Designing a minibinder against ribosome-binding factor A

The starting design is a 93-residue minibinder with three helices, set against bacterial ribosome-binding factor A. Every structure and binding effect described here is predicted by computer, and none is measured in a laboratory.

Target: MKPFRLERVAEVVRRVVSQTILFELNDPRIRNVTVTRAEVSPDLQHAKVYVSIMGSEQEQRECLEALRRARGYIQQQLGKQLTTRYIPALQFLIDKGVKNSLEVAAILRREQEAQAKSAATTPPAASEAVPGAGRSEDADSEEGTSPPSSP

Starting design: HELSEEEEIRLEYRRQRRYYLRRARRKLRYLRRNVGNFPNREAAENAILLLELFLEYYERREEEEEEDNEEVVQDMQLKFQQIMNIIRQYLQQ

Modelled complex:
């Protein structure tokens, strides 16, 4: 059972690592990455950082290696936010739970599309559904200020 | 009150920055209201985290009185586009 202090440190780790990955690392291999949770050891010297990486298995391996090479910088940013005596040593791991859920949803949608196309006697196209075609729940349904023009 | 060209440019960059903050807040409200309606709830919660981090980062820079300039707005536009692309991939499956 984590004490309240461990939960608070883990939340700081999750948020700072996420912010650093999103805004302060420019390695092109580090993309399509989300930090889903962090676990901090009771002595506050180690932290497991679980990530979800969208892409092929090779792209996931390359991203993990890039994150590990950036570990020193990420830990430096973490030290600016933590008041602990030591900065936890970070270990990056794939979050299997989130990865499996996304893969299952993608498989089910491809199967549904394949079944529909089999009923029409046409094999599915090599490109599966383009999930982003849909939407735009916020596609300017609000009266928007026009996009900024360049000066 | 007559504004100099430099002040007009800064105001335009401020308007651009506020535009992305407003878009991020609107999307965040939508996702929070609808998190239970998405097939993959964990992906929706991760999308919420991405928008929360975007807002925290750029609102903090505003509190630190950083100047509104082209470089800040271009960076913000790029990050907003990257985050929305990730969110689309998480939620359109």
């Amino acid at each position: 059972m984590k004490p309240f202090r461990l939960e608070r440190v883990a939340e700081v780790v999750r948020r700072v690592v996420s912010q650093t990955i999103l805004f302060e690392l420019n390695d092109p291999r580090i993309r399509n990455v989300t930090v889903t949770r962090a676990e901090v050891s009771p002595d506050l010297q180690h932290a497991k950082v679980y990530v979800s990486i969208m892409g092929s298995e090779q792209e996931q391996r390359e991203c993990l290696e890039a994150l590990r090479r950036a570990r020193g910088y990420i830990q430096q940013q973490l030290g600016k936010q933590l008041t602990t005596r030591y900065i936890p040593a970070l270990q990056f791991l794939i979050d299997k739970g989130v990865k499996n859920s996304l893969e299952v949803a993608a498989i089910l949608r491809r199967e549904q599309e394949a079944q529909a196309k089999s009923a029409a006697t046409t094999p599915p196209a090599a490109s599966e559904a383009v999930p982003g075609a849909g939407r735009s729940e916020d596609a300017d349904s609000e009266e928007g200020t026009s996009p900024p023009s360049s000066p | 009150h007559e504004l100099s060209e430099e002040e007009e440019i800064r105001l335009e960059y401020r308007r651009q920055r506020r535009y992305y903050l407003r878009r991020a807040r609107r999307k965040l409200r939508y996702l929070r209201r609808n998190v239970g309606n998405f097939p993959n709830r964990e992906a929706a919660e991760n999308a919420i985290l991405l928008l929360e981090l975007f807002l925290e980062y750029y609102e903090r820079r505003e509190e630190e009185e950083e100047e509104d300039n082209e470089e800040v707005v271009q960076d913000m536009q790029l990050k907003f586009q990257q985050i929305m692309n990730i969110i689309r991939q998480y939620l359109q499956q």

The binder's second helix lies along a target helix, with L49, L50 and L53 against the target's R15, S18 and L22, and with F54, Y57 and Y58 around the target's F23. Its third helix reaches the target's N32, T34 and M54, while its first meets the C-terminal tail. All mutations are in the binder, and each mutant is compared with the baseline, the best design up to that point.

Problem: What does R15L do in the first helix?

Solution: Computed binding stays about the same. The binder's arginine has no lasting target contact, while the leucine meets the target's P148 as the binder repositions. This nonpolar contact with the tail seems to add little.

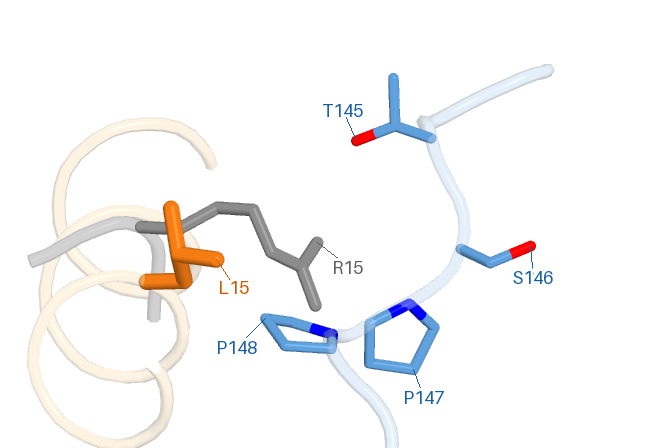
R15L near the target's T145, S146, P147 and P148, with the old side chain gray, the new one orange and target residues blue. The close-ups each come from a single predicted structure, whose polar contacts are dashed; some don't hold up in repeat predictions, and the text doesn't count them.

Problem: How does F54M fare in the second helix?

Solution: It scores level with the baseline. The phenylalanine rests against the target's F23, which the methionine only grazes. A flexible hydrophobic side chain apparently serves as well as the ring.

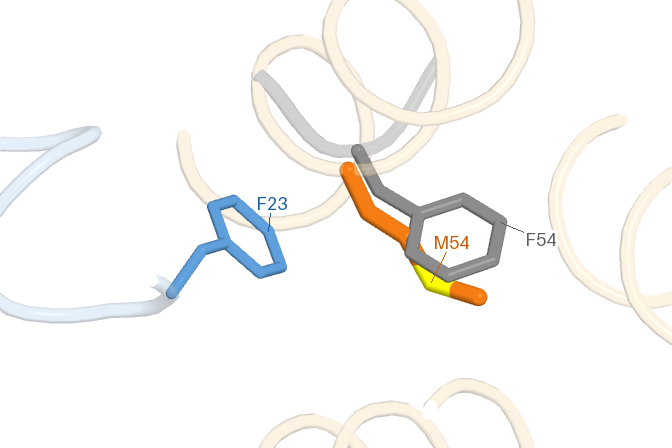
F54M beside the target's F23.

Problem: What follows from Y58L/I83L?

Solution: The pair is predicted to destabilize the complex greatly. The binder's Y58 lies against the target's F23 and its I83 brushes the target's L22, but the mutant cannot be placed reliably. Losing the aromatic ring may matter, though neither mutation is tested alone.

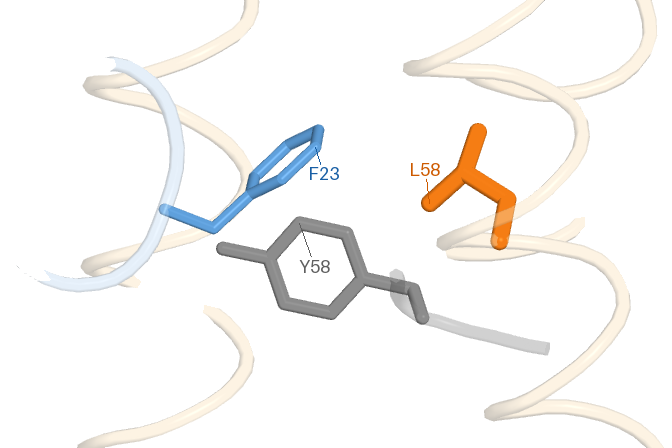
Y58L beside the target's F23.

Problem: How does L53I/K79F compare?

Solution: Computed binding goes down, and the docking becomes uncertain. In the baseline, L53 sits against the target's S18 and L22, while K79 touches the target's F23 and hydrogen-bonds to its L22 backbone. Isoleucine branches closer to the helix backbone and phenylalanine cannot donate that bond, so either could contribute.

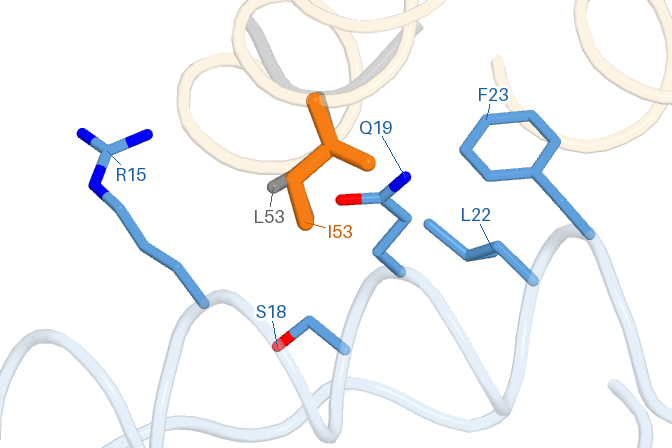
L53I, overlaid on the baseline pose, with the target's R15, S18, Q19, L22 and F23.

Problem: What is the effect of I83K/Q93V?

Solution: The mutant is less likely to bind, by the model, and has no dependable placement. The binder's I83 only skims the target's L22, and its terminal Q93 has no regular partner. A charge near that leucine could be costly, but these sparse contacts do not settle the cause.

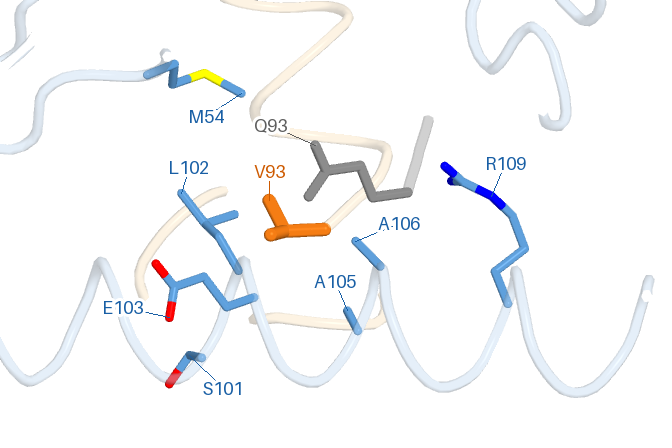
Q93V, overlaid on the baseline pose, with the target's M54, S101, L102, E103, A105, A106 and R109.

Problem: What happens with R26Y/K79N?

Solution: It scores below the baseline, with an uncertain binding mode. Tyrosine cannot keep the salt bridge from the binder's R26 to the target's E142, and asparagine may be too short to reach the target's L22 and F23 as K79 does. The two effects cannot be separated.

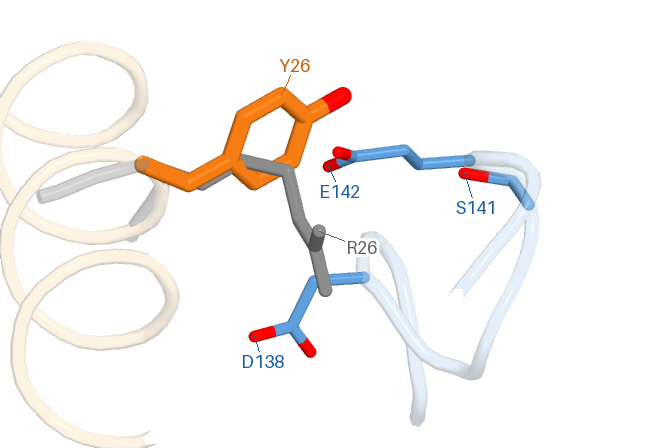
R26Y, overlaid on the baseline pose, with the target's D138, S141 and E142.

Problem: What does R88L do in the third helix?

Solution: Predicted binding is essentially unchanged. The arginine has no consistent partner, whereas the leucine meets the target's I107. The binder moves, gaining contacts with the target's T34, V98 and L108 but losing the one between its Y90 and the target's L102, with no net benefit.

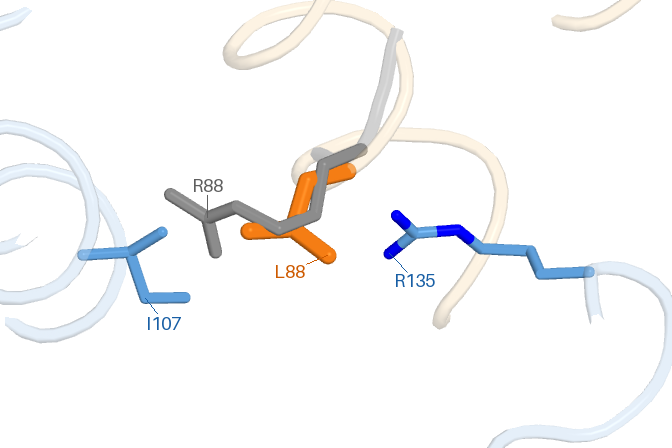
R88L with the target's I107 and R135, the old binder overlaid on the new pose.

Problem: How does L49Y fare in the second helix?

Solution: It is predicted to boost binding greatly, and becomes the baseline. The leucine touches the target's R15, while the tyrosine lies against the target's R14 and hydrogen-bonds to it. An aromatic face suits arginine's flat, charged end, which may explain the gain. The binder also resettles: its E56 and L53 backbone form hydrogen bonds with the target's Q19, although its K79 loses the bond to the target's L22 and its Y90 leaves the target's L102.

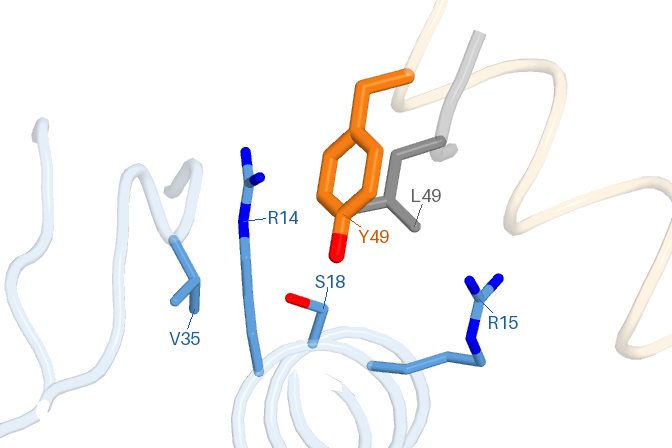
L49Y with the target's R14, R15, S18 and V35.

Problem: With Y49 in place, what does F54N do?

Solution: Computed binding falls sharply. The asparagine hardly reaches the target's F23, and as the binder moves, its L53 loses contact with the target's S18 and F23 and its backbone bond to Q19, despite gains elsewhere. Methionine also made little contact here without a penalty, so the likelier problem is a small polar residue in a hydrophobic cluster.

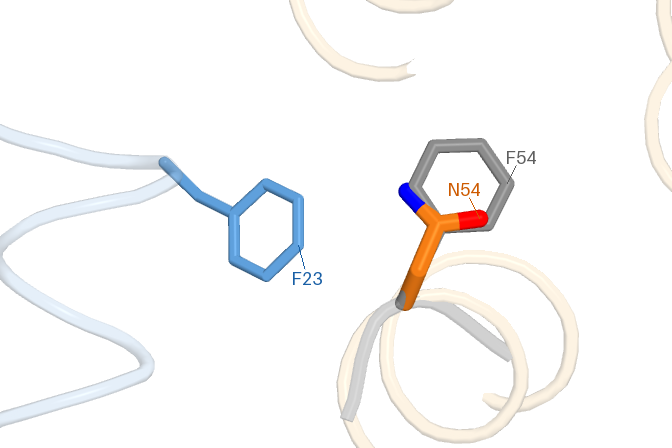
F54N beside the target's F23, the old binder overlaid on the new pose.

Problem: What comes of Y19W/Y49F?

Solution: The mutant scores about even with the baseline, which is retained. The binder's Y19 touches the target's T145, and tryptophan extends this along the tail to P148. The binder's F49 gives up the hydrogen bond to the target's R14 but stays against it and also meets the target's S18. The ring may matter more than the hydroxyl, unless the mutations offset each other.

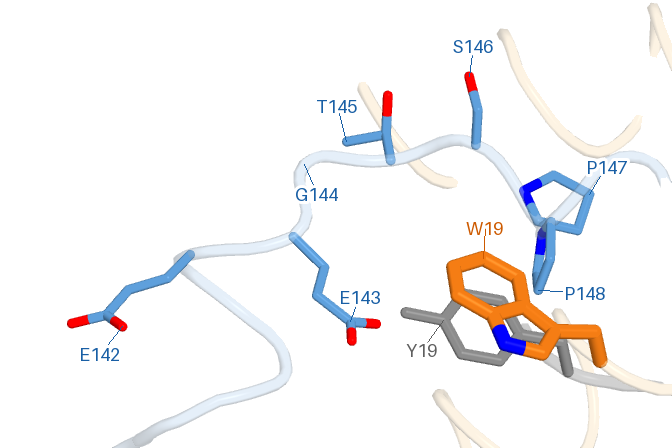
Y19W beside target residues E142 through P148.

Problem: How does L53A/L91G compare?

Solution: It is predicted to diminish binding severely, and no reliable arrangement emerges. The binder's L53 now contacts the target's R15, S18, Q19 and F23, a space alanine cannot fill. Its L91 has no persistent target contact, but glycine could loosen the third helix, so both may contribute.

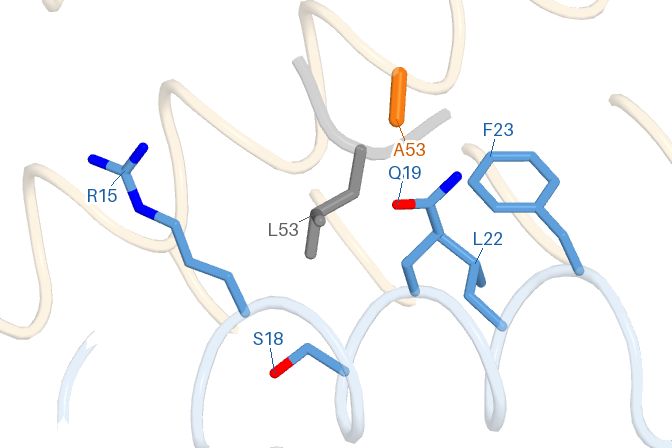
L53A with the target's R15, S18, Q19, L22 and F23.

Problem: What does Y19W do alone?

Solution: Computed binding holds steady. The larger ring trades the target's T145 for G144, S146, P147 and P148, and the binder's E12 and Q16 also gain tail contacts. Extra contact with this probably flexible segment again brings no benefit. The result also suggests that Y49F was close to neutral in the earlier pair.

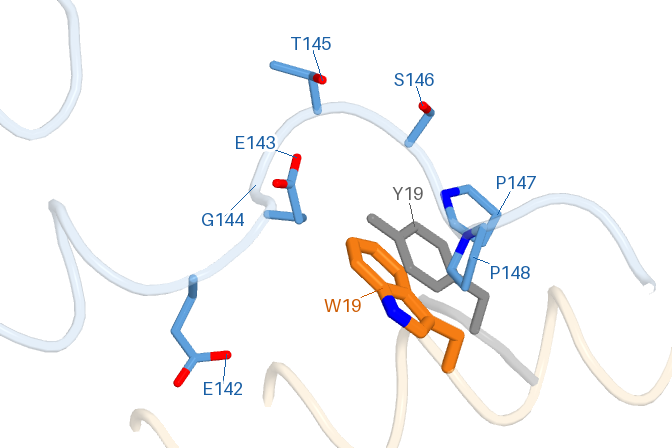
Y19W as a single mutation, beside target residues E142 through P148.

Problem: What is the effect of K27L in the first helix?

Solution: The mutation is predicted to destabilize the complex. Neither side chain keeps a contact with the target, though the binder moves and its N46 loses touch with the target's T34. The local contacts do not explain the drop.

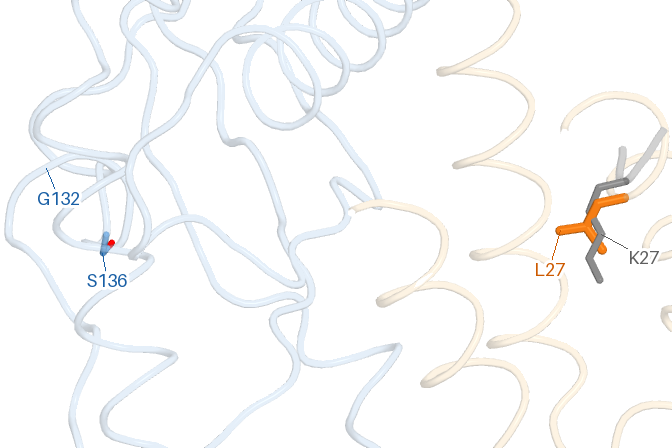
K27L with the target's G132 and S136.

Problem: What happens with E42R/N46L in the second helix?

Solution: The pair scores above the baseline and is carried forward. The binder's E42 has no stable partner, while R42 hydrogen-bonds to the target's T36 backbone, despite lying near the target's positively charged R14. The binder's N46 touches the target's T34, and L46 covers both T34 and T36, plausibly suiting their methyl groups. In the adjusted pose, the binder's L50 also reaches the target's T34 and its Y90 bonds to the target's S52, while its K79 and I83 lose contacts with the target's N26 and F23, respectively. Neither mutation can be credited alone.

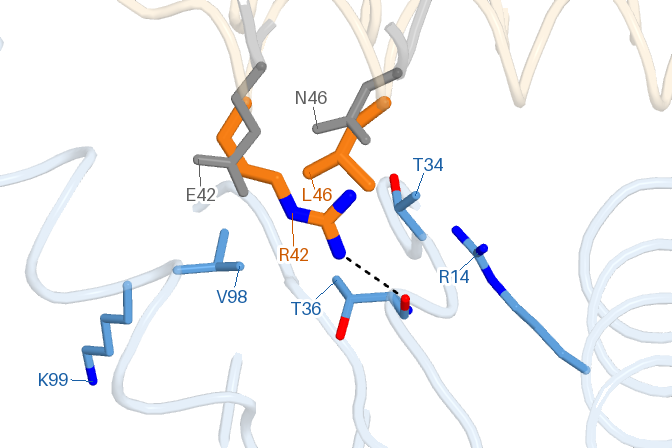
E42R/N46L with the target's R14, T34, T36, V98 and K99.

Problem: How does Q16L/K79L fare?

Solution: It is much less likely to bind, by the model, and its placement is unresolved. The binder's Q16 only grazes the target's S149, while its K79 lies against the target's F23. Every mutant replacing K79 has scored lower, hinting that lysine is preferred, but each carries a second mutation.

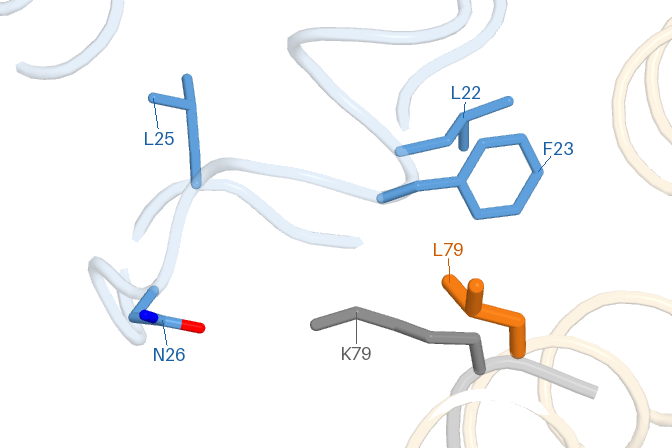
K79L, overlaid on the baseline pose, with the target's L22, F23, L25 and N26.

Problem: What does Y57H do?

Solution: Predicted binding shows no clear change, so the baseline stays. The tyrosine contacts the target's Q19, F23 and E24 and hydrogen-bonds to E24, while histidine keeps only F23. The binder's L53 and F54 lose contact with that phenylalanine, but its Y49 gains the target's S18 and its L53 the target's L22. These gains may compensate, and the bond to E24 appears dispensable.

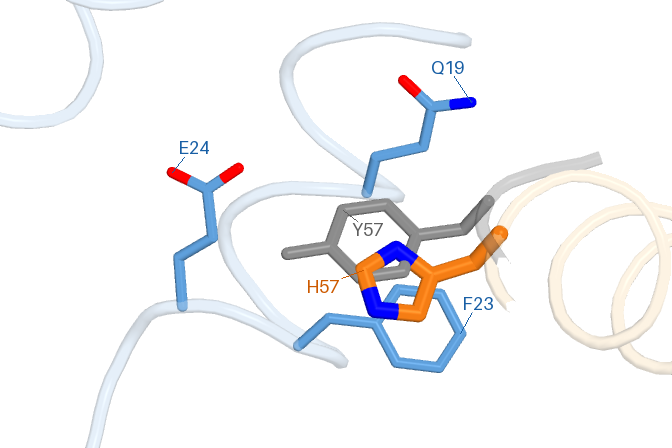
Y57H with the target's Q19, F23 and E24.

The best design overall carries E42R/N46L/L49Y. It scores far above the start, and its interface is predicted with confidence.

Final design: HELSEEEEIRLEYRRQRRYYLRRARRKLRYLRRNVGNFPNRRAAELAIYLLELFLEYYERREEEEEEDNEEVVQDMQLKFQQIMNIIRQYLQQ

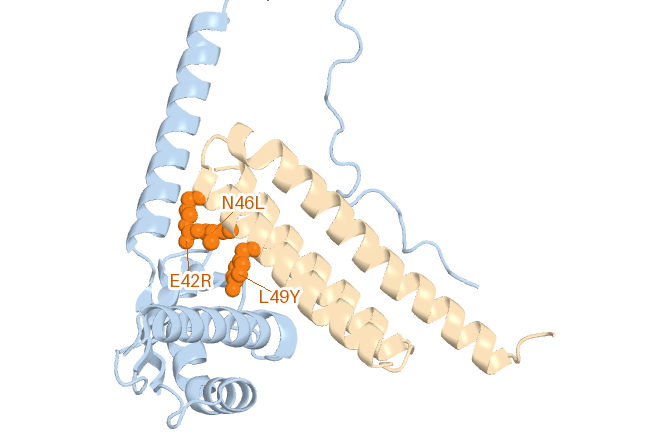
The final complex, with the target pale blue, the binder pale orange and the side chains that differ from the start as orange spheres.

The predictions favor a binder whose second helix covers the target from R14 to F23. They favor an aromatic ring at binder position 49 against the target's R14, leucine at 53 over the target's S18 and Q19, and a hydrophobic residue at 54 near the target's F23, with tyrosine or histidine at 57. Binder R42 and L46 are favored as a pair along the strand carrying the target's T34 and T36. The binder's E56 pairs with the target's R15 and Q19, and its Y90 bonds to the target's T34 and S52, though neither is tested by mutation.

The predictions argue against asparagine at binder position 54 and leucine at 27. They also favor keeping the binder's L53, Y58, K79 and I83, although that evidence comes only from paired mutations. Adding hydrophobic contact with the target's tail brings no predicted gain.